# Design review: a minibinder for UPF0301 protein LuPra_04630

The target is UPF0301 protein LuPra_04630.

Target sequence: MRAQRESSSLAPTLLLSMPQMLDENFERTVVLLCDHSAEGAFGLILNRPTTTAAAEAVAFDPPIEVHQGPLLWTGGPVEPQRGWILLGQPVDEDAQTQIAPDLYISTSIELLRKVIQETPVRTRVLTGYAGWGPGQLDQELAASAWLTVDVDPVLIFDTPADEMWDQALRRLGTGPGSLQVGQGVH

Starting binder: MLRADPRVAERRPAPDGWEVAEVVYREGDRVYRALYYIPPGRPRDDDEVLRDVAAIFAVVDRFLERLEGR

Computed backbone of the complex, before any changes:
Amino acid sequence: MRAQRESSSLAPTLLLSMPQMLDENFERTVVLLCDHSAEGAFGLILNRPTTTAAAEAVAFDPPIEVHQGPLLWTGGPVEPQRGWILLGQPVDEDAQTQIAPDLYISTSIELLRKVIQETPVRTRVLTGYAGWGPGQLDQELAASAWLTVDVDPVLIFDTPADEMWDQALRRLGTGPGSLQVGQGVH
Amino acid sequence: MLRADPRVAERRPAPDGWEVAEVVYREGDRVYRALYYIPPGRPRDDDEVLRDVAAIFAVVDRFLERLEGR
Repeated sequence: MRAQRESSSLAPTLLLSMPQMLDENFERTVVLLCDHSAEGAFGLILNRPTTTAAAEAVAFDPPIEVHQGPLLWTGGPVEPQRGWILLGQPVDEDAQTQIAPDLYISTSIELLRKVIQETPVRTRVLTGYAGWGPGQLDQELAASAWLTVDVDPVLIFDTPADEMWDQALRRLGTGPGSLQVGQGVH
Repeated sequence: MLRADPRVAERRPAPDGWEVAEVVYREGDRVYRALYYIPPGRPRDDDEVLRDVAAIFAVVDRFLERLEGR
């Protein structure tokens, strides 16, 4: 008998939605998979900006005096009240955790204030997340509902939201002159 | 605060044989929702949906604990 061989965690990785999966919440979606195990998975949608300012998402004390500042992004349909900060460089070592090379995550309200006021480069403020019950993501992967792509901070932070899915697809083992259509052969 | 009184408030079809279950729950004085997507090859009744959603909550809570306890 082999020692317990759980399915390996895929996290952290990017998930790209495929057409056979979709309702509107996941059409052409790029998800940062943050955790994955036999117990389930969760991730953050990376390419769904909103028109709501992040400063309006939390009642700060004292109040923030910012005309603009970053907009919120939707991380997914689960717990839309739960906030996340993604960072492409360190901003506050005590308030953030590195989850991949040049990728940090935080849920600190004090870091959120700093991000809103200082607007550091490569910052994303999100609410909500996508989740999968036990075995669910594994089944969806087996049904080819998702493709996986390595985490790439340029893709996450420096790529327009409406181009992100296409540019992520090009990373799938292809070099310059990427294969175009539907063949997925790499 | 624990997520209280979870229930399936609605179920509706989605494209390609998927189904969406709307789960509502309370946190303090506020009511929140989560949309749970059911694949066509893995049917789930309401109790199974609620167990899956609880498992998702547990995954996120453990991740948050790791961020704080690092």

All structures and outcomes here are computed predictions, plausible but unverified by measurement.

## 1. Valine 59 to leucine

Against the target, the valine 59 to leucine mutant is predicted to perform on a par with its parent, the starting binder. On the binder's helix, both side chains touch target Asp35, Gly40 and Ala41. The longer leucine also reaches target Phe42, to no evident benefit, so valine stays.

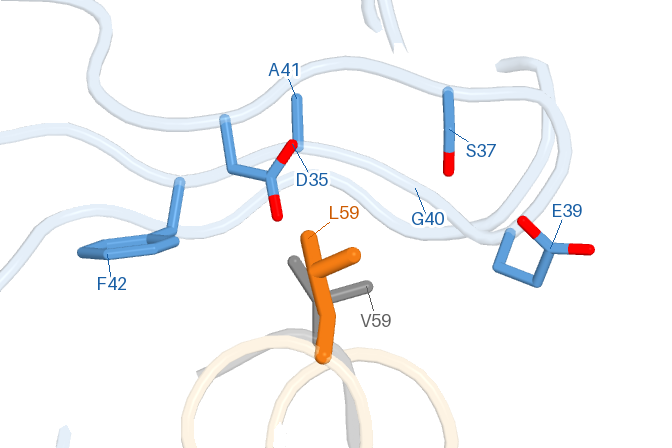
Valine 59 (gray) to leucine (orange), with target residues including Asp35, Ala41 and Phe42 in blue. These views use one predicted model apiece and draw its polar contacts as dashes; the description keeps to bonds found in a majority of the models.

## 2. Leucine 35 to isoleucine

Leucine 35 to isoleucine is modeled here, and it appears to leave binding unaffected. Either isomer on the binder's third strand rests against target Pro77, although neighboring binder Ala34 loses touch with target Val78. Leucine stays.

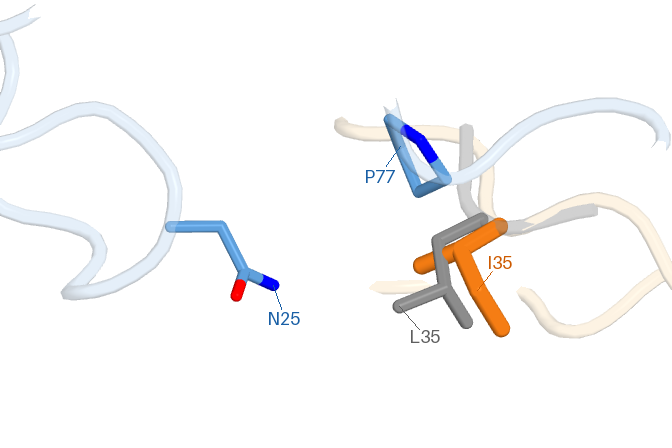
Leucine 35 to isoleucine, with target Asn25 and Pro77.

## 3. Tyrosine 32 to histidine

Changing tyrosine 32 to histidine tightens the binder's predicted hold. This third-strand residue still lies against target Gln81. Nearby, binder Glu27 gains a salt bridge to target Arg82, and binder Arg33 forms a backbone-to-backbone hydrogen bond with target Glu79. The smaller ring may let the strands settle against this target loop. This mutant becomes the parent.

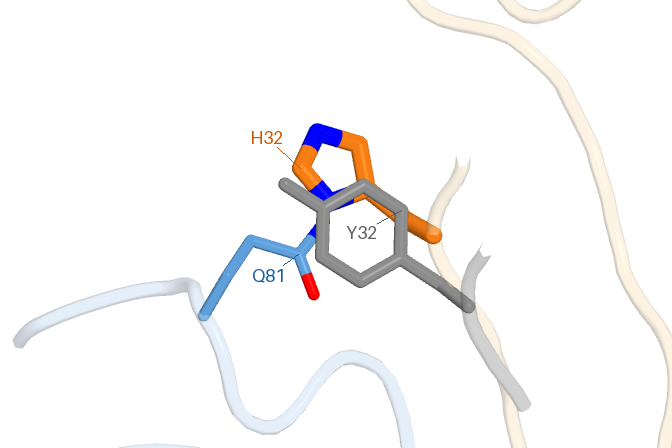
Tyrosine 32 to histidine, with target Gln81.

## 4. Phenylalanine 57 to leucine

For the phenylalanine 57 to leucine mutant, predicted affinity falls relative to the parent. The helix position still meets target Glu79, but binder Tyr25 loses its hydrogen bond to target Gln81, and binder Glu27 its salt bridge to target Arg82. The aromatic ring may support that polar network, and it is retained.

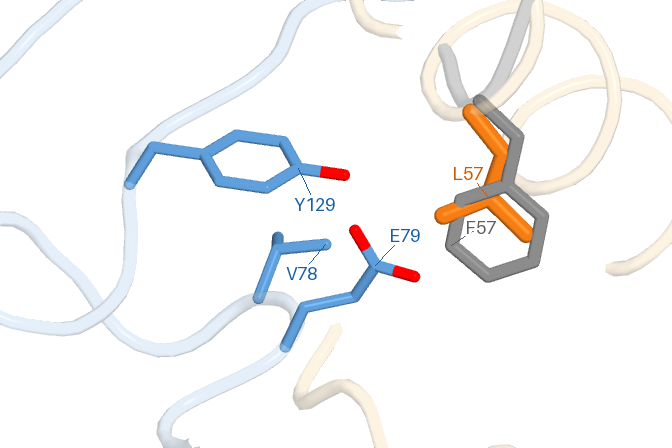
Phenylalanine 57 to leucine, with target Val78, Glu79 and Tyr129.

## 5. Arginine 3 to asparagine

The model suggests that arginine 3 to asparagine hinders recognition of the target. The loop arginine pairs with target Glu79 despite the like charge of target Arg82 nearby; the shorter, neutral asparagine finds no lasting partner. Binder Tyr25 and Glu27 also lose polar links to that target loop, which gains elsewhere apparently cannot offset. Arginine stays.

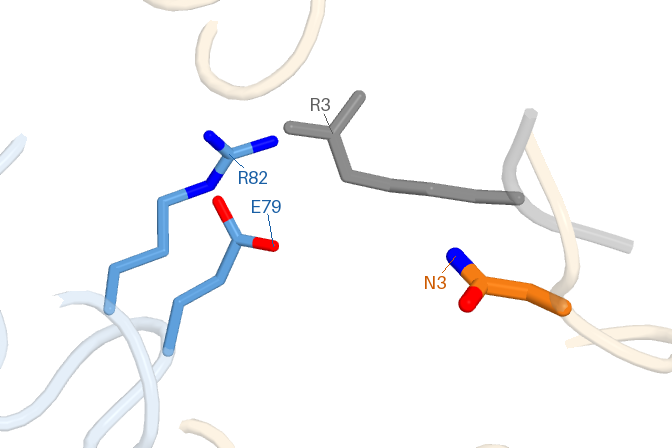
Arginine 3 to asparagine, with target Glu79 and Arg82.

## 6. Aspartate 16 to asparagine, tryptophan 18 to tyrosine

Changing aspartate 16 to asparagine and tryptophan 18 to tyrosine is expected to make a stronger binder. The loop aspartate sits near the like charge of target Glu24, whereas asparagine hydrogen-bonds to the target's Pro19 backbone and touches its Gln20. On the second strand, tyrosine meets target Met21 where tryptophan meets Leu22 and Asp23. Reduced repulsion may contribute, but neither substitution is tested alone. Both carry forward.

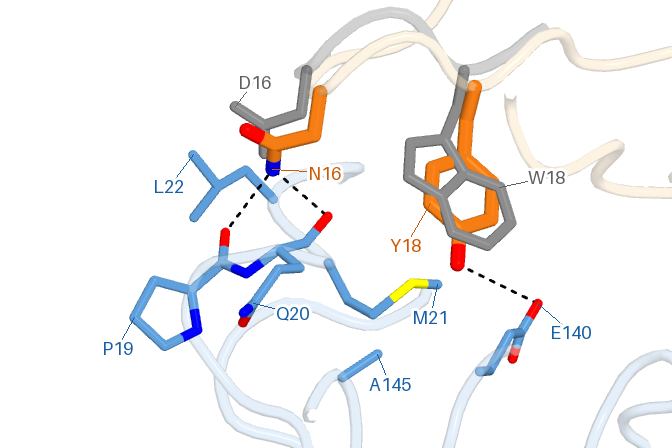
Aspartate 16 to asparagine and tryptophan 18 to tyrosine, old binder overlaid on the new pose, with target Pro19, Gln20 and Met21.

## 7. Proline 39 to serine

The proline 39 to serine form is predicted to perform better than the parent. Proline in this binder loop only leans on target Gln136, while serine hydrogen-bonds to target Gln136 and Glu140. A small hydrogen-bond donor probably suits this polar target helix. Serine joins the parent.

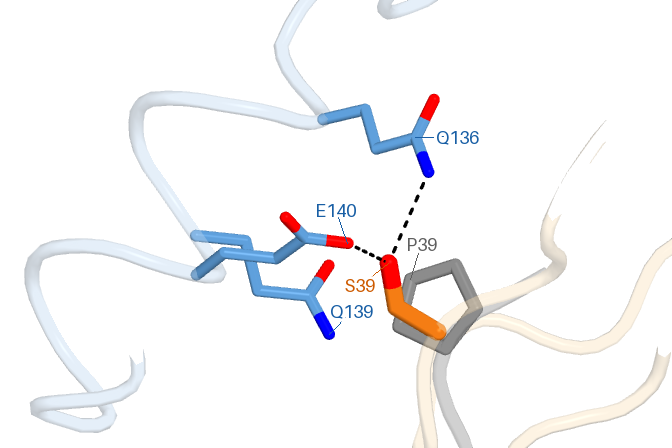
Proline 39 to serine, with target Gln136, Gln139 and Glu140.

## 8. Asparagine 16 to glutamate

Asparagine 16 to glutamate, as modeled, appears to impair binding severely. The loop residue gives up its hydrogen bond to the target's Gln20 backbone and lies against target Leu22. Binder Arg12 loses its salt bridge to target Asp23, and binder Ser39 its hydrogen bond to target Gln136. As with the earlier aspartate, negative charge seems poorly suited to this acidic stretch. Asparagine stays.

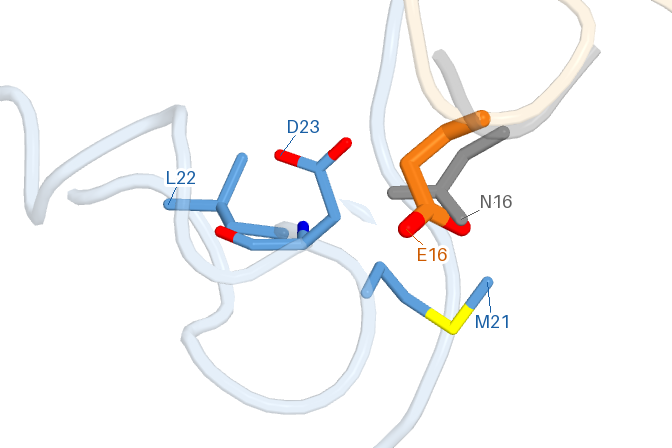
Asparagine 16 to glutamate, old binder overlaid on the new pose, with target Met21, Leu22 and Asp23.

## 9. Valine 59 to leucine, leucine 67 to isoleucine

With valine 59 to leucine and leucine 67 to isoleucine, the predicted hold is neither tighter nor looser. Both helix positions remain hydrophobic and keep most neighbors. Binder Leu59 loses contact with target Glu39, while binder Ile67 adds a backbone hydrogen bond to target Thr97. Neither is kept.

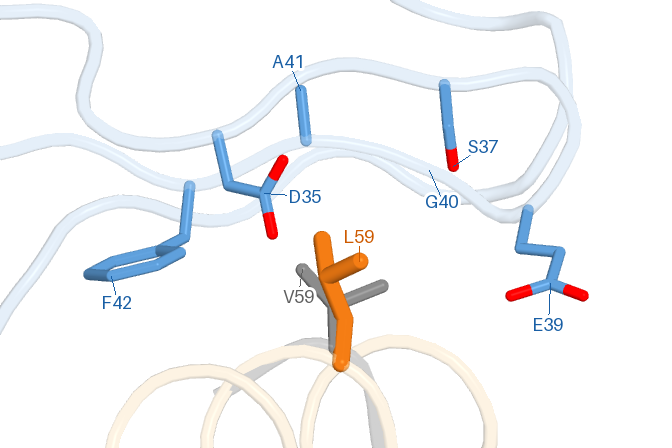
Valine 59 to leucine, with target Asp35, Glu39, Gly40 and Ala41.

## 10. Serine 39 to alanine, arginine 70 to lysine

For serine 39 to alanine with arginine 70 to lysine, computed affinity falls. Alanine lacks the hydroxyl and loses the hydrogen bonds to target Gln136 and Glu140; the terminal lysine loses arginine's contact with target Thr97. This fits serine's earlier benefit, though either substitution could contribute. The parent stands.

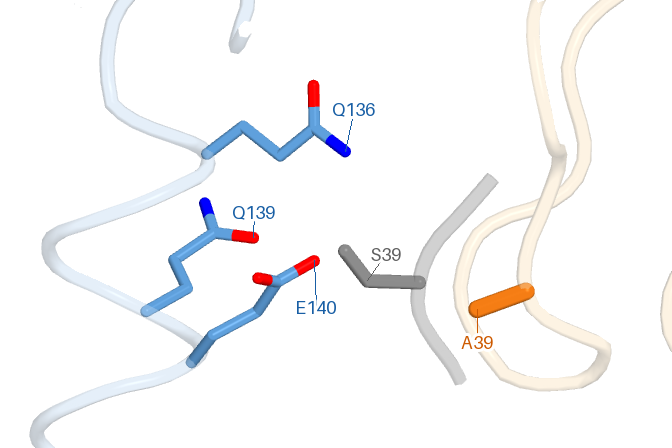
Serine 39 to alanine, with target Gln136, Gln139 and Glu140.

## 11. Arginine 51 to alanine, leucine 67 to isoleucine

The model suggests that arginine 51 to alanine with leucine 67 to isoleucine does not affect recognition. Binder helix position 51 has no persistent target contact in either form, and isoleucine preserves leucine's packing against target Thr97 and Ile105. Neither carries forward.

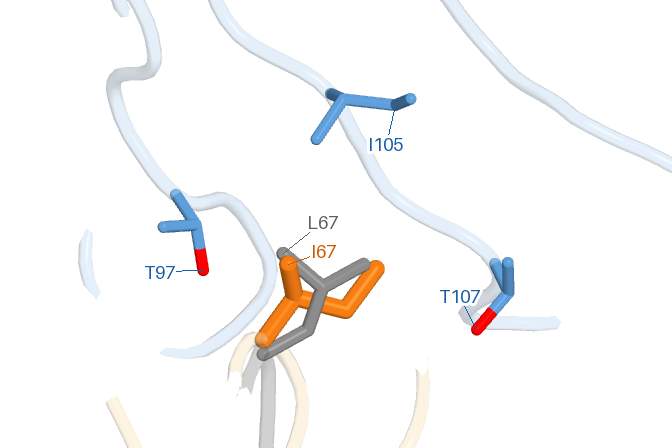
Leucine 67 to isoleucine, with target Thr97, Ile105 and Thr107.

## 12. Valine 59 to leucine

Valine 59 to leucine, alone on the current parent, is expected to give an equally good binder. Contact with target Asp35, Gly40 and Ala41 persists. Among shifts elsewhere, binder Arg12 loses its salt bridge to target Asp23, suggesting that this pairing is dispensable. Valine stays.

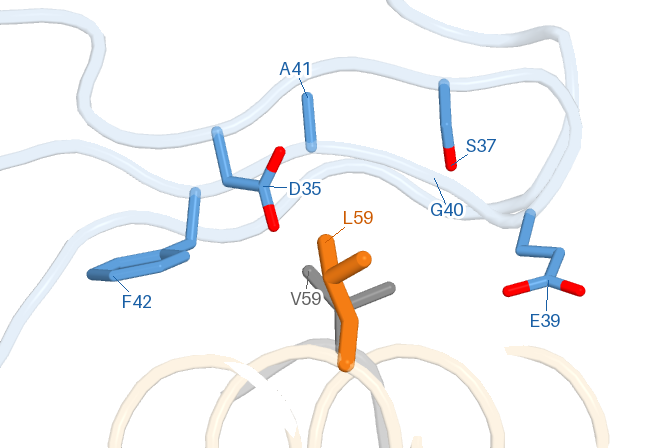
Valine 59 to leucine, with target Asp35, Gly40 and Ala41.

## 13. Tyrosine 36 to histidine, arginine 42 to threonine

The mutant combining tyrosine 36 to histidine and arginine 42 to threonine is predicted to match the parent. The strand tyrosine hydrogen-bonds to target Gln136 and the loop arginine to the target's Pro134 backbone, whereas their shorter replacements only graze the surface. The contacts do not explain why these losses are tolerated. Neither substitution is kept.

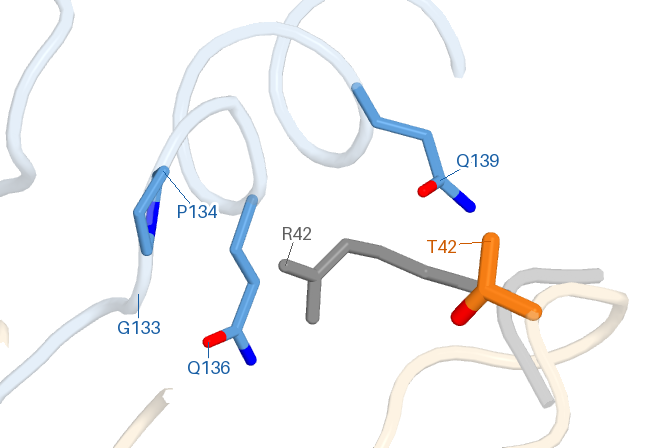
Arginine 42 to threonine, with target Pro134, Gln136 and Gln139.

## 14. Proline 15 to alanine

Modeling proline 15 to alanine suggests that binding is unaffected. Proline on the first strand sits against target Leu22 and Asp23; alanine merely brushes the latter. A new hydrogen bond from binder Tyr18 to target Glu140 may compensate. Proline stays.

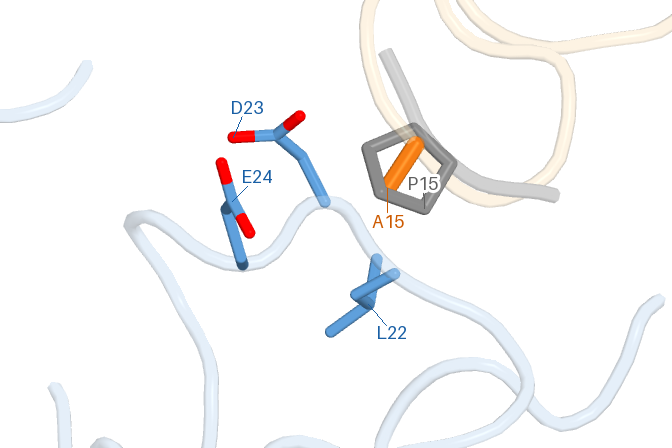
Proline 15 to alanine, with target Leu22, Asp23 and Glu24.

## 15. Leucine 67 to isoleucine

Leucine 67 to isoleucine alone neither tightens nor loosens the predicted hold. Both isomers contact target Thr97 and Ile105. Added hydrogen bonds, from the binder's Ile67 backbone to target Thr97 and from binder Glu68 to target Thr107, bring no evident advantage. Leucine stays.

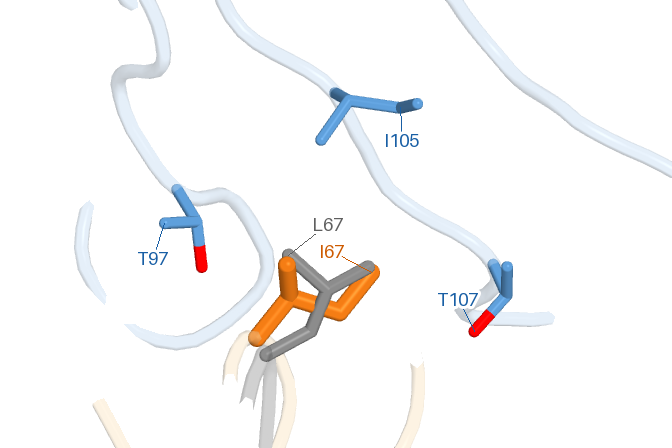
Leucine 67 to isoleucine, with target Thr97, Ile105 and Thr107.

## 16. Isoleucine 56 to glutamine

For the isoleucine 56 to glutamine mutant, predicted affinity falls. The helix isoleucine covers target Gly131, Trp132 and Gly133. Glutamine gains a hydrogen bond to target Tyr129 but leaves Gly133, and burying its polar amide probably costs more than that bond returns. Isoleucine stays.

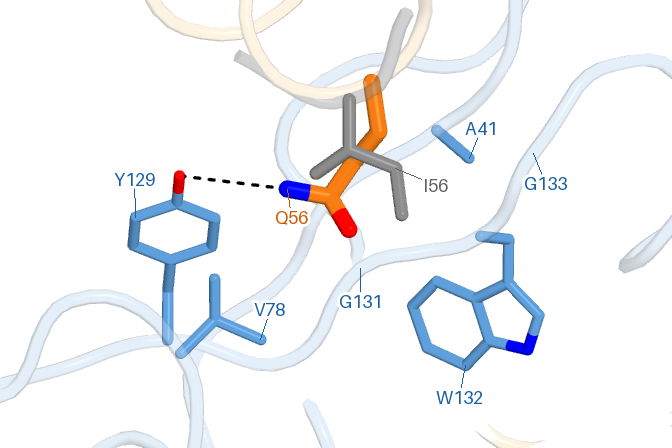
Isoleucine 56 to glutamine, with target Tyr129, Gly131, Trp132 and Gly133.

## The resulting design and the target's preferences

The best design is mutant 7, predicted to be far better than the start, with a confidently modeled interface. It carries tyrosine 32 to histidine, aspartate 16 to asparagine, tryptophan 18 to tyrosine and proline 39 to serine.

Final binder: MLRADPRVAERRPAPNGYEVAEVVYREGDRVHRALYYISPGRPRDDDEVLRDVAAIFAVVDRFLERLEGR

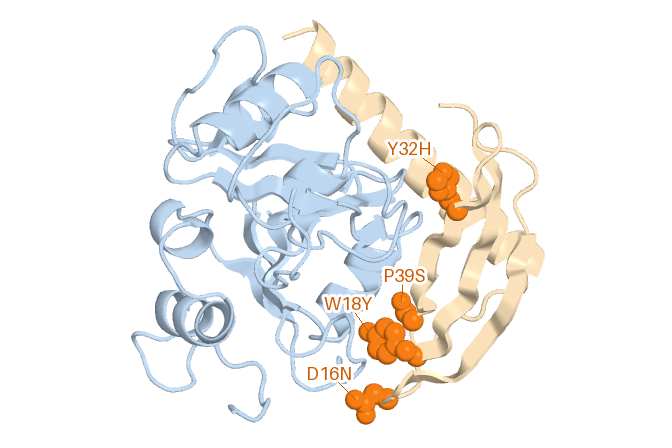
The final complex, with the target pale blue, the binder pale orange and the substituted side chains as orange spheres.

The predictions favor a hydrophobic face on the binder's helix, with Ile56 against target Gly131 to Gly133 and aromatic Phe57 beside target Glu79. Binder Val60, Phe63 and Leu64 cover the area around target Trp84, though they go untested. The aliphatic exchanges tried at binder positions 59 and 67 are tolerated without benefit.

Around that face, the predictions favor well-matched polar groups on the binder: positive Arg3 for target Glu79, the compact ring of His32 beside target Gln81, and hydrogen-bonding Ser39 for target Gln136 and Glu140. Neutral Asn16, together with Tyr18, suits the target's loop at Gln20 and Met21.

Above all, they disfavor an acidic residue at binder position 16. They also argue against removing the binder's charge at 3 or its ring at 57, and against a polar amide at 56, even one that adds a hydrogen bond.